Mutating a nanobody against leucine-responsive regulatory protein

The target is leucine-responsive regulatory protein from Pseudomonadota: MMSIDEVDRKLLARLKIDGRASVTTLSGVLGLARGTVQSRLTRLIEARVIKRFTVELNAPEAHDLVCAVMMIEVRGNTANSVQKALQRMPEITSLHRTCGVWDLVVEIETTNLVEFDGILARIRELPGVSNSETCPLLRQIG

The starting nanobody, numbered sequentially rather than by an antibody scheme: DVQLQASGGGSVQAGGSLRLSCVASQNVFGNNLAGWYRQVPGSQRERVALIMAKLILYAGSVEGRFTISRDNAKNSIYLQMNNLKPEDSAVYYCRADFKREYWGQGTQVTVSS

Predicted starting complex, target first:
Amino acid sequence: MMSIDEVDRKLLARLKIDGRASVTTLSGVLGLARGTVQSRLTRLIEARVIKRFTVELNAPEAHDLVCAVMMIEVRGNTANSVQKALQRMPEITSLHRTCGVWDLVVEIETTNLVEFDGILARIRELPGVSNSETCPLLRQIG
Amino acid sequence: DVQLQASGGGSVQAGGSLRLSCVASQNVFGNNLAGWYRQVPGSQRERVALIMAKLILYAGSVEGRFTISRDNAKNSIYLQMNNLKPEDSAVYYCRADFKREYWGQGTQVTVSS
Repeated sequence: MMSIDEVDRKLLARLKIDGRASVTTLSGVLGLARGTVQSRLTRLIEARVIKRFTVELNAPEAHDLVCAVMMIEVRGNTANSVQKALQRMPEITSLHRTCGVWDLVVEIETTNLVEFDGILARIRELPGVSNSETCPLLRQIG
Repeated sequence: DVQLQASGGGSVQAGGSLRLSCVASQNVFGNNLAGWYRQVPGSQRERVALIMAKLILYAGSVEGRFTISRDNAKNSIYLQMNNLKPEDSAVYYCRADFKREYWGQGTQVTVSS
């Protein structure tokens, strides 16, 4: 991965706010020549520092999803195998190792309660899962 | 450990009503996934109604006739069953999903013609 300097960081920070900012807008906001902005942006894309551009939706269909956070405790020598099994489940949108009482934290996203019921059962049936706690995500506030 | 006690089953004529209750020994329903299932001997257990937070889902065969509800102050969920049909005859089981899957012992519902 190439080095990222302070100019690159400012450019990336602005794009996180406005991914469709034009070169002219970025040039103005950052106080940089247009050529500099263009060459930096091209380099960041080519080096895969910028992986992709995407959209964040506020559509009504997104509000029909059944979402939860699940904390998982695993028996000591099974964490890698449980992690690998979880990574193959498309309903799991995020997976982290943690410290403390829990070993893994996952975010789950399904389209209905039947699918949600099914994924909870599958996770709990994985060899090595000794305990779990599921926290449904109700209304998004921020 | 959590204990679920299902009750309210019985015999009723077609068109009648019953109200099933499921009381938990701990406050496990909250906003967590819970529901009612039923089983006829020799068949797989089928989902009847699910509830989680504000979301409710019914099996197509009972929609409009059955109502699931939750009373967290009493650590309970309920199934109001109206316009019962002979095909609704089964053992009804309640379920709570809190840290693990918990099941009630079942309550028999028998609907005669």

All structures and binding effects here are predicted by computer, not measured in a laboratory.

How would arginine in place of the binder's Asn31 (CDR1) and tryptophan in place of Leu50 (CDR2) change the interaction with the target? Result: They are predicted to weaken it. Neither this mutant nor the starting sequence docks convincingly, so contacts cannot explain why. The starting sequence remains the parent.

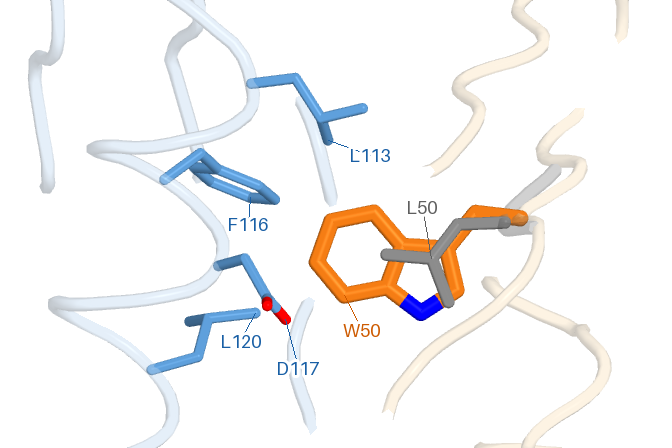
Tryptophan in place of Leu50 near target Leu113, Phe116 and Asp117, with the old binder laid onto the new pose (old side chain gray, new orange, target blue). Only one of the repeated predictions is pictured each time, with dashes for its possible hydrogen bonds; the text follows the consensus of the predictions, so the two can differ.

Is weaker binding predicted with isoleucine in place of the binder's Leu57 (CDR2) and alanine in place of Asp97 (CDR3)? Result: Yes, weaker binding is predicted. The placement is still uncertain, and neither mutation can be singled out. Both are dropped.

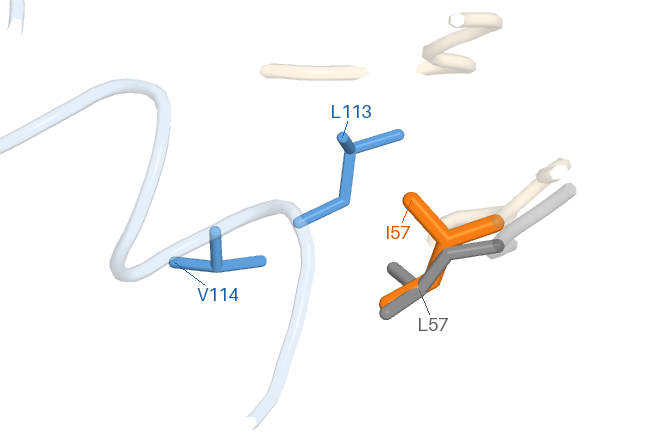
Isoleucine in place of Leu57, with target Leu113 and Val114.

Is tyrosine in place of the binder's Leu33 (CDR1) bad news for predicted binding? Result: Yes, the prediction is worse. With no reliable pose before or after, the cause is unclear. Leucine stays.

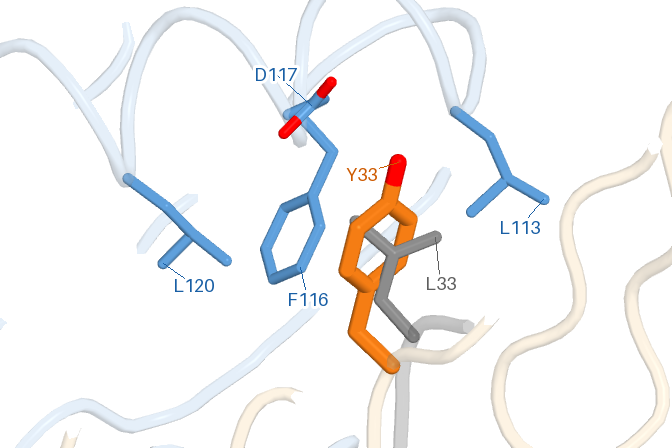
Tyrosine in place of Leu33, with target Phe116, Asp117 and Leu120.

Would glutamine in place of the binder's Leu57 make it better? Result: Probably, yes. A well-defined complex now emerges, in which Gln57 rests against the target's Asn112 and Leu113 and hydrogen-bonds to the backbone of Leu113 and Val114. Leucine's side chain cannot form such bonds, which may be what anchors the loop. This mutant becomes the parent sequence.

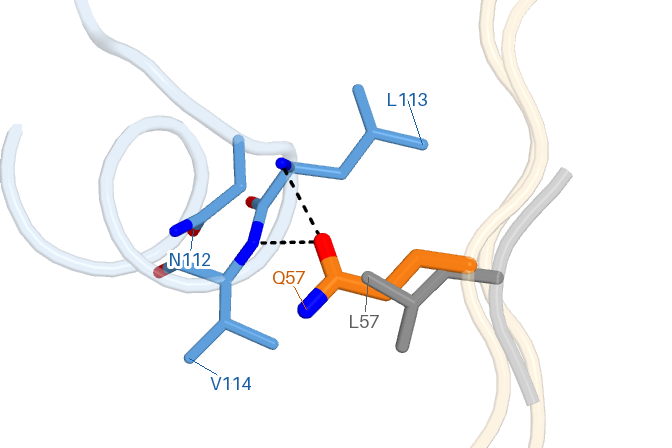
Glutamine in place of Leu57, with target Asn112, Leu113 and Val114.

How does threonine in place of the binder's Met52 (CDR2) alter the interaction? Result: The modelled interaction is diminished. Met52 lies against a hydrophobic patch formed by the target's Leu113, Phe116 and Pro136, whereas the mutant has no dependable pose. Threonine is probably too short and polar to cover that patch, and it is discarded.

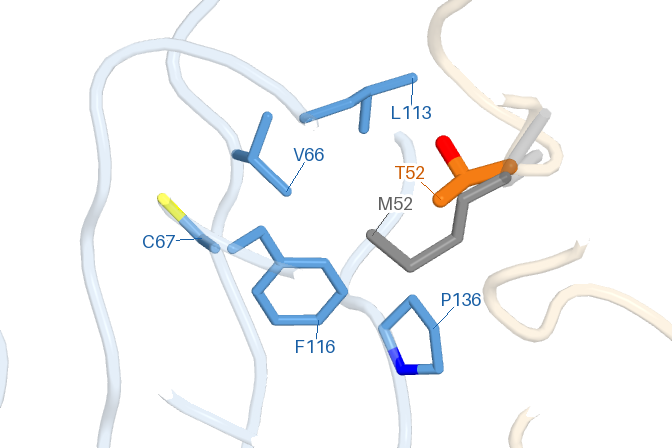
Threonine in place of Met52, with target Leu113, Phe116 and Pro136.

How would glutamate in place of the binder's Asp97 change the interaction? Result: It likely wouldn't change the predicted strength. Asp97 forms a salt bridge with the target's Arg124 but sits near the like-charged Asp117. The longer glutamate keeps the bridge, escapes that repulsion, touches target Leu120 and hydrogen-bonds to Thr134. The binder's Leu33 gains target Phe116, and target Val66 trades binder Leu55 for Met52. These apparent gains bring no clear benefit, so the parent sequence stands.

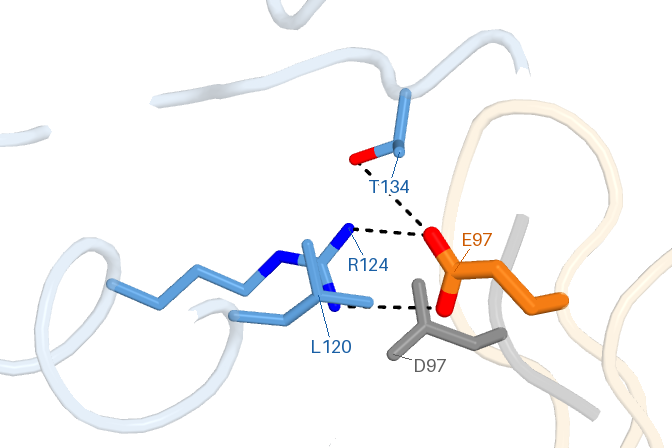
Glutamate in place of Asp97, with target Leu120, Arg124 and Thr134.

Is the mutant with methionine in place of the binder's Leu50 expected to bind less well than the parent sequence? Result: No, comparable binding is expected. Both side chains lean on the target's Leu113 and Val114, suggesting that either medium-sized hydrophobic residue serves. Leucine is retained.

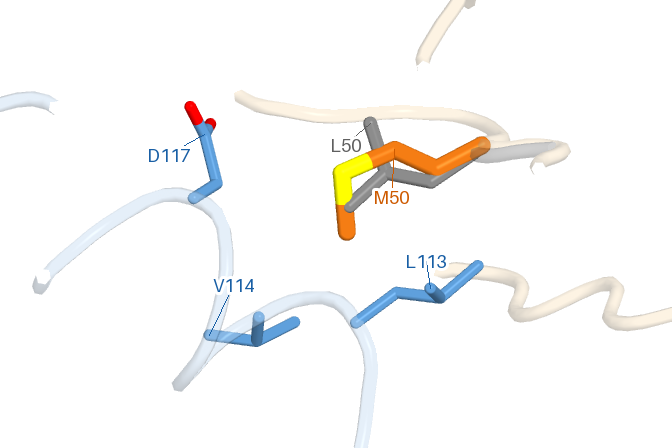
Methionine in place of Leu50, with target Leu113, Val114 and Asp117.

Is it bad news for the binder to have phenylalanine in place of Met52, glutamine in place of Leu55 (CDR2) and valine in place of Asp97? Result: No, it is good news for predicted binding. Phe52 keeps methionine's partners and also reaches the target's Val66 and Ala68. Gln55 preserves leucine's contacts with target Val66 and Leu113, adding a hydrogen bond to the backbone of Leu65. Val97 only grazes target Arg124, giving up both the salt bridge and the repulsion from Asp117.

Meanwhile the binder's Asn31 and Ala53 settle against target Pro136, and its framework residue Arg47 leaves target Asp117. Fuller coverage of the hydrophobic patch is a plausible explanation, but the credit cannot be divided. All three mutations enter the parent sequence.

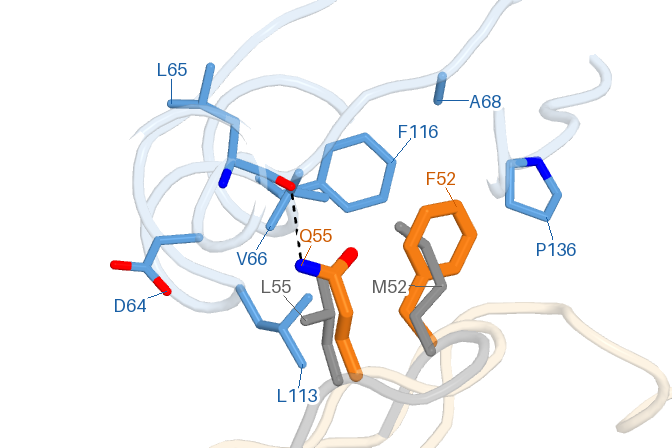
Phenylalanine in place of Met52 and glutamine in place of Leu55, with target Leu65, Val66, Ala68, Leu113, Phe116 and Pro136.

Would lysine in place of the binder's Phe52 make it better? Result: Probably not; it looks far worse. The ring nestles among the target's Val66, Ala68, Leu113, Phe116 and Pro136, and with lysine the docking becomes unreliable. Burying a charge among these nonpolar residues is likely to be costly. Phenylalanine stays.

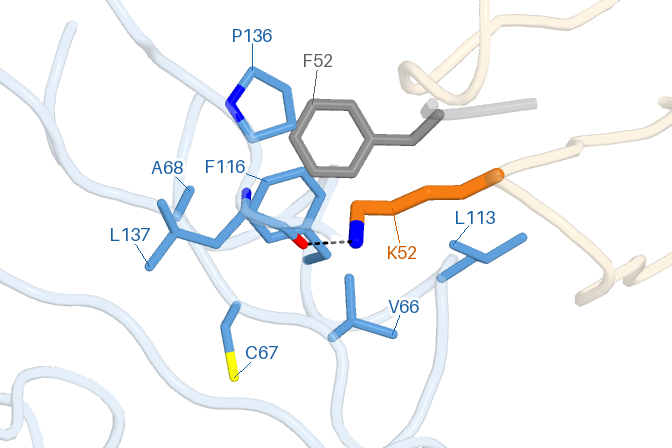
Lysine in place of Phe52, with target Val66, Ala68, Leu113, Phe116 and Pro136.

How do serine in place of the binder's Asn31 and serine in place of Leu33 alter the interaction? Result: The predicted interaction is greatly diminished. In the parent sequence, Asn31 touches the target's Pro136 and Leu33 touches Asp117; the mutant has no trustworthy placement. The smaller side chains may leave gaps, though either mutation could be responsible. Neither is kept.

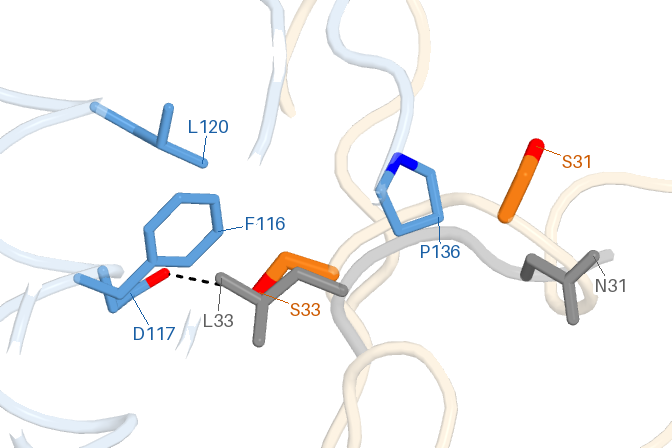
Serine in place of both Asn31 and Leu33, with target Phe116, Asp117, Leu120 and Pro136.

How would valine in place of the binder's Ile56 (CDR2) and methionine in place of Phe98 (CDR3) change the interaction? Result: They are predicted to strengthen it. Val56, like isoleucine, just brushes the target's Leu113. Phe98 had no lasting contact, while Met98 skims target Arg124 and Ser132, and binder Leu33 now meets target Leu120. These small shifts do not clearly explain the gain. Both mutations join the parent sequence.

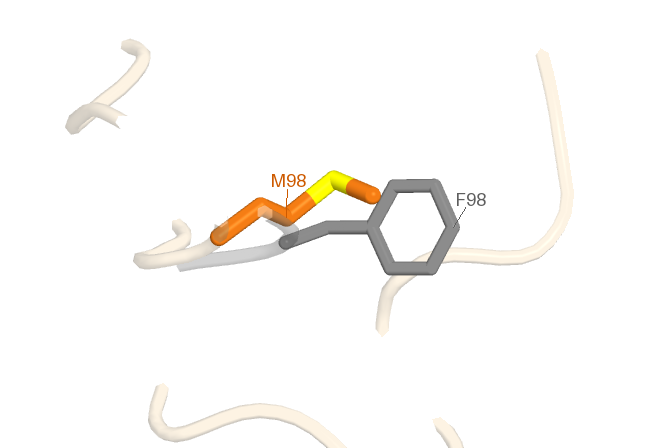
Methionine in place of Phe98, with no target residue close enough to be drawn.

Is weaker binding expected with leucine in place of the binder's Gln57? Result: Yes, weaker binding is predicted. Leucine lies against the target's Leu113 and Val114 but loses glutamine's hydrogen bonds to their backbone. This reversal of the earlier mutation supports the idea that those bonds matter more than nonpolar contact here. Glutamine is retained.

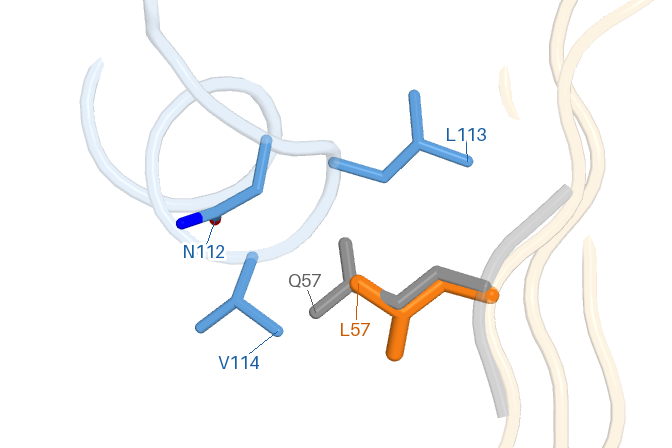
Leucine in place of Gln57, with target Asn112, Leu113 and Val114.

Are arginine in place of the binder's Leu33 and tyrosine in place of Phe52 bad news for predicted binding? Result: Yes, the prediction is much worse. Leu33 had rested on the target's Asp117 and Leu120, and Phe52 on the hydrophobic patch and Thr134; now no convincing complex forms. Arginine might have paired with Asp117, but both mutations bring polar groups to largely nonpolar surroundings, and either could be at fault. Both are dropped.

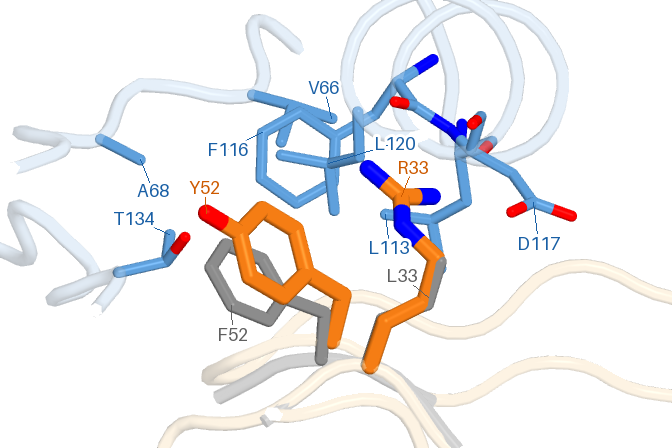
Arginine in place of Leu33 and tyrosine in place of Phe52, laid onto the earlier design's pose, with target Val66, Phe116, Asp117 and Leu120.

Would proline in place of the binder's Leu50 make it better? Result: Probably not; it looks worse. Proline still touches the target's Leu113 but loses Val114. Its short ring offers less reach than leucine or methionine and may also strain the backbone. The parent sequence keeps leucine.

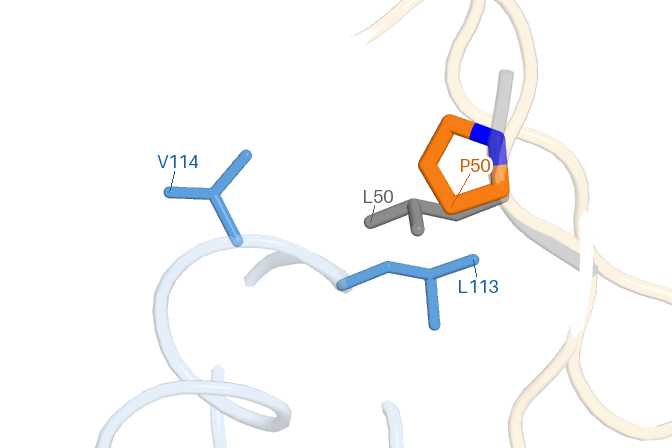
Proline in place of Leu50, with target Leu113 and Val114.

How do glutamate in place of the binder's Gly30 (CDR1) and aspartate in place of Glu101 (CDR3) alter the interaction? Result: The computed interaction is enhanced. Position 30 makes no persistent contact either way. Glu101 made none either, but the shorter Asp101 forms a salt bridge with the target's Arg124, which also gains a hydrogen bond to the backbone of binder Met98. This may explain the gain, although neither mutation is tested alone. Both are carried into the parent sequence.

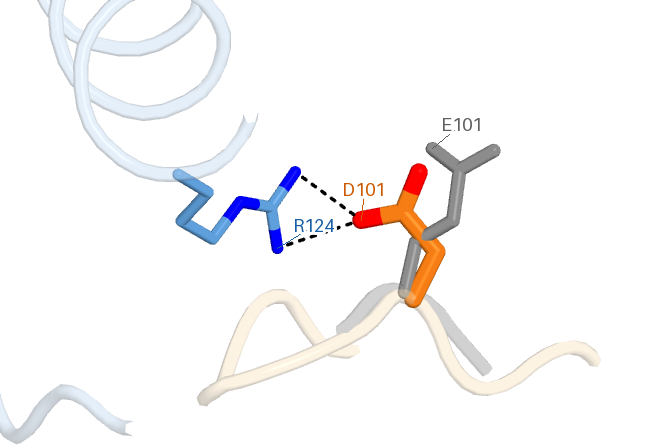
Aspartate in place of Glu101, with target Arg124.

How would tryptophan in place of the binder's Gln55 and valine in place of Asp101 change the interaction? Result: They likely wouldn't change the predicted strength. Gln55 hydrogen-bonds to the backbone of the target's Asp64 and Leu65. Trp55 keeps the Leu65 bond and spreads beyond target Val66 and Leu113 onto Leu65, Cys67 and Leu138. Val101 hardly reaches target Arg124, and both the salt bridge and binder Met98's hydrogen bond disappear. Gains and losses may cancel, and the parent sequence stands.

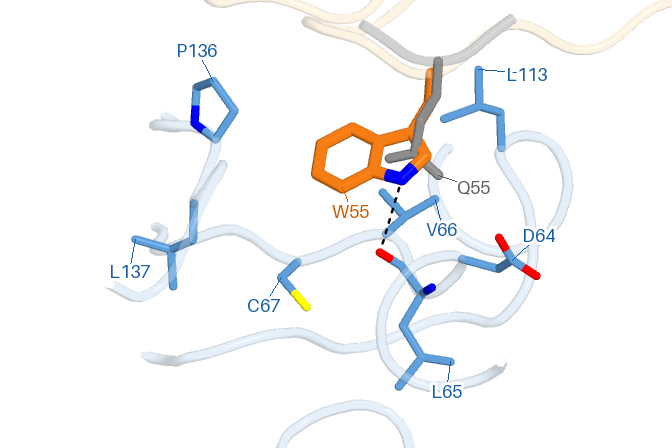
Tryptophan in place of Gln55, with target Asp64, Leu65, Val66, Cys67 and Leu113.

The best design carries Glu30, Phe52, Gln55, Val56, Gln57, Val97, Met98 and Asp101. It has a confidently modelled interface and is predicted to bind far better than the starting nanobody: DVQLQASGGGSVQAGGSLRLSCVASQNVFENNLAGWYRQVPGSQRERVALIFAKQVQYAGSVEGRFTISRDNAKNSIYLQMNNLKPEDSAVYYCRAVMKRDYWGQGTQVTVSS

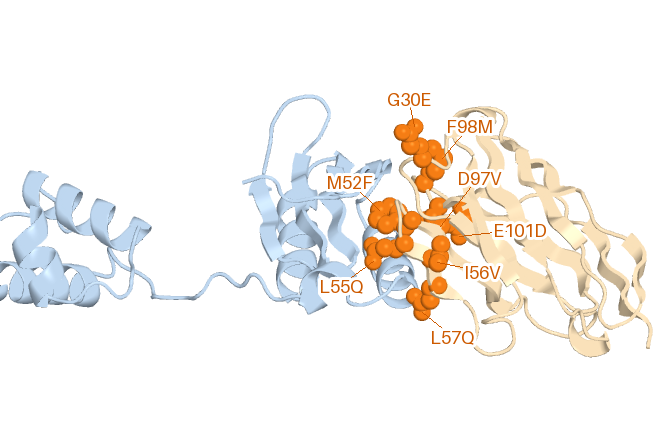
The final complex, with the target pale blue, the binder pale orange and side chains that differ from the start as orange spheres.

The predictions favor a hydrophobic center bordered by polar contacts. At the center, binder position 52 suits a large nonpolar residue such as phenylalanine, covering the target's Val66, Ala68, Leu113, Phe116 and Pro136. Leucine or methionine at binder position 50 lies against target Leu113 and Val114, while binder Leu33 meets target Phe116, Asp117 and Leu120.

Around this center, glutamine at binder position 57 is favored, apparently for its hydrogen bonds to the target backbone. Gln55 makes similar bonds, though its contribution is not isolated. The binder's Arg95 pairs with target Asp117, despite lying near the like-charged Arg124, and binder Asp101 pairs with Arg124, a bridge that looks helpful but not indispensable.

The predictions argue against threonine or lysine at binder position 52, proline at 50 and leucine at 57. Replacing Leu33 also fares poorly each time, though mostly alongside other mutations.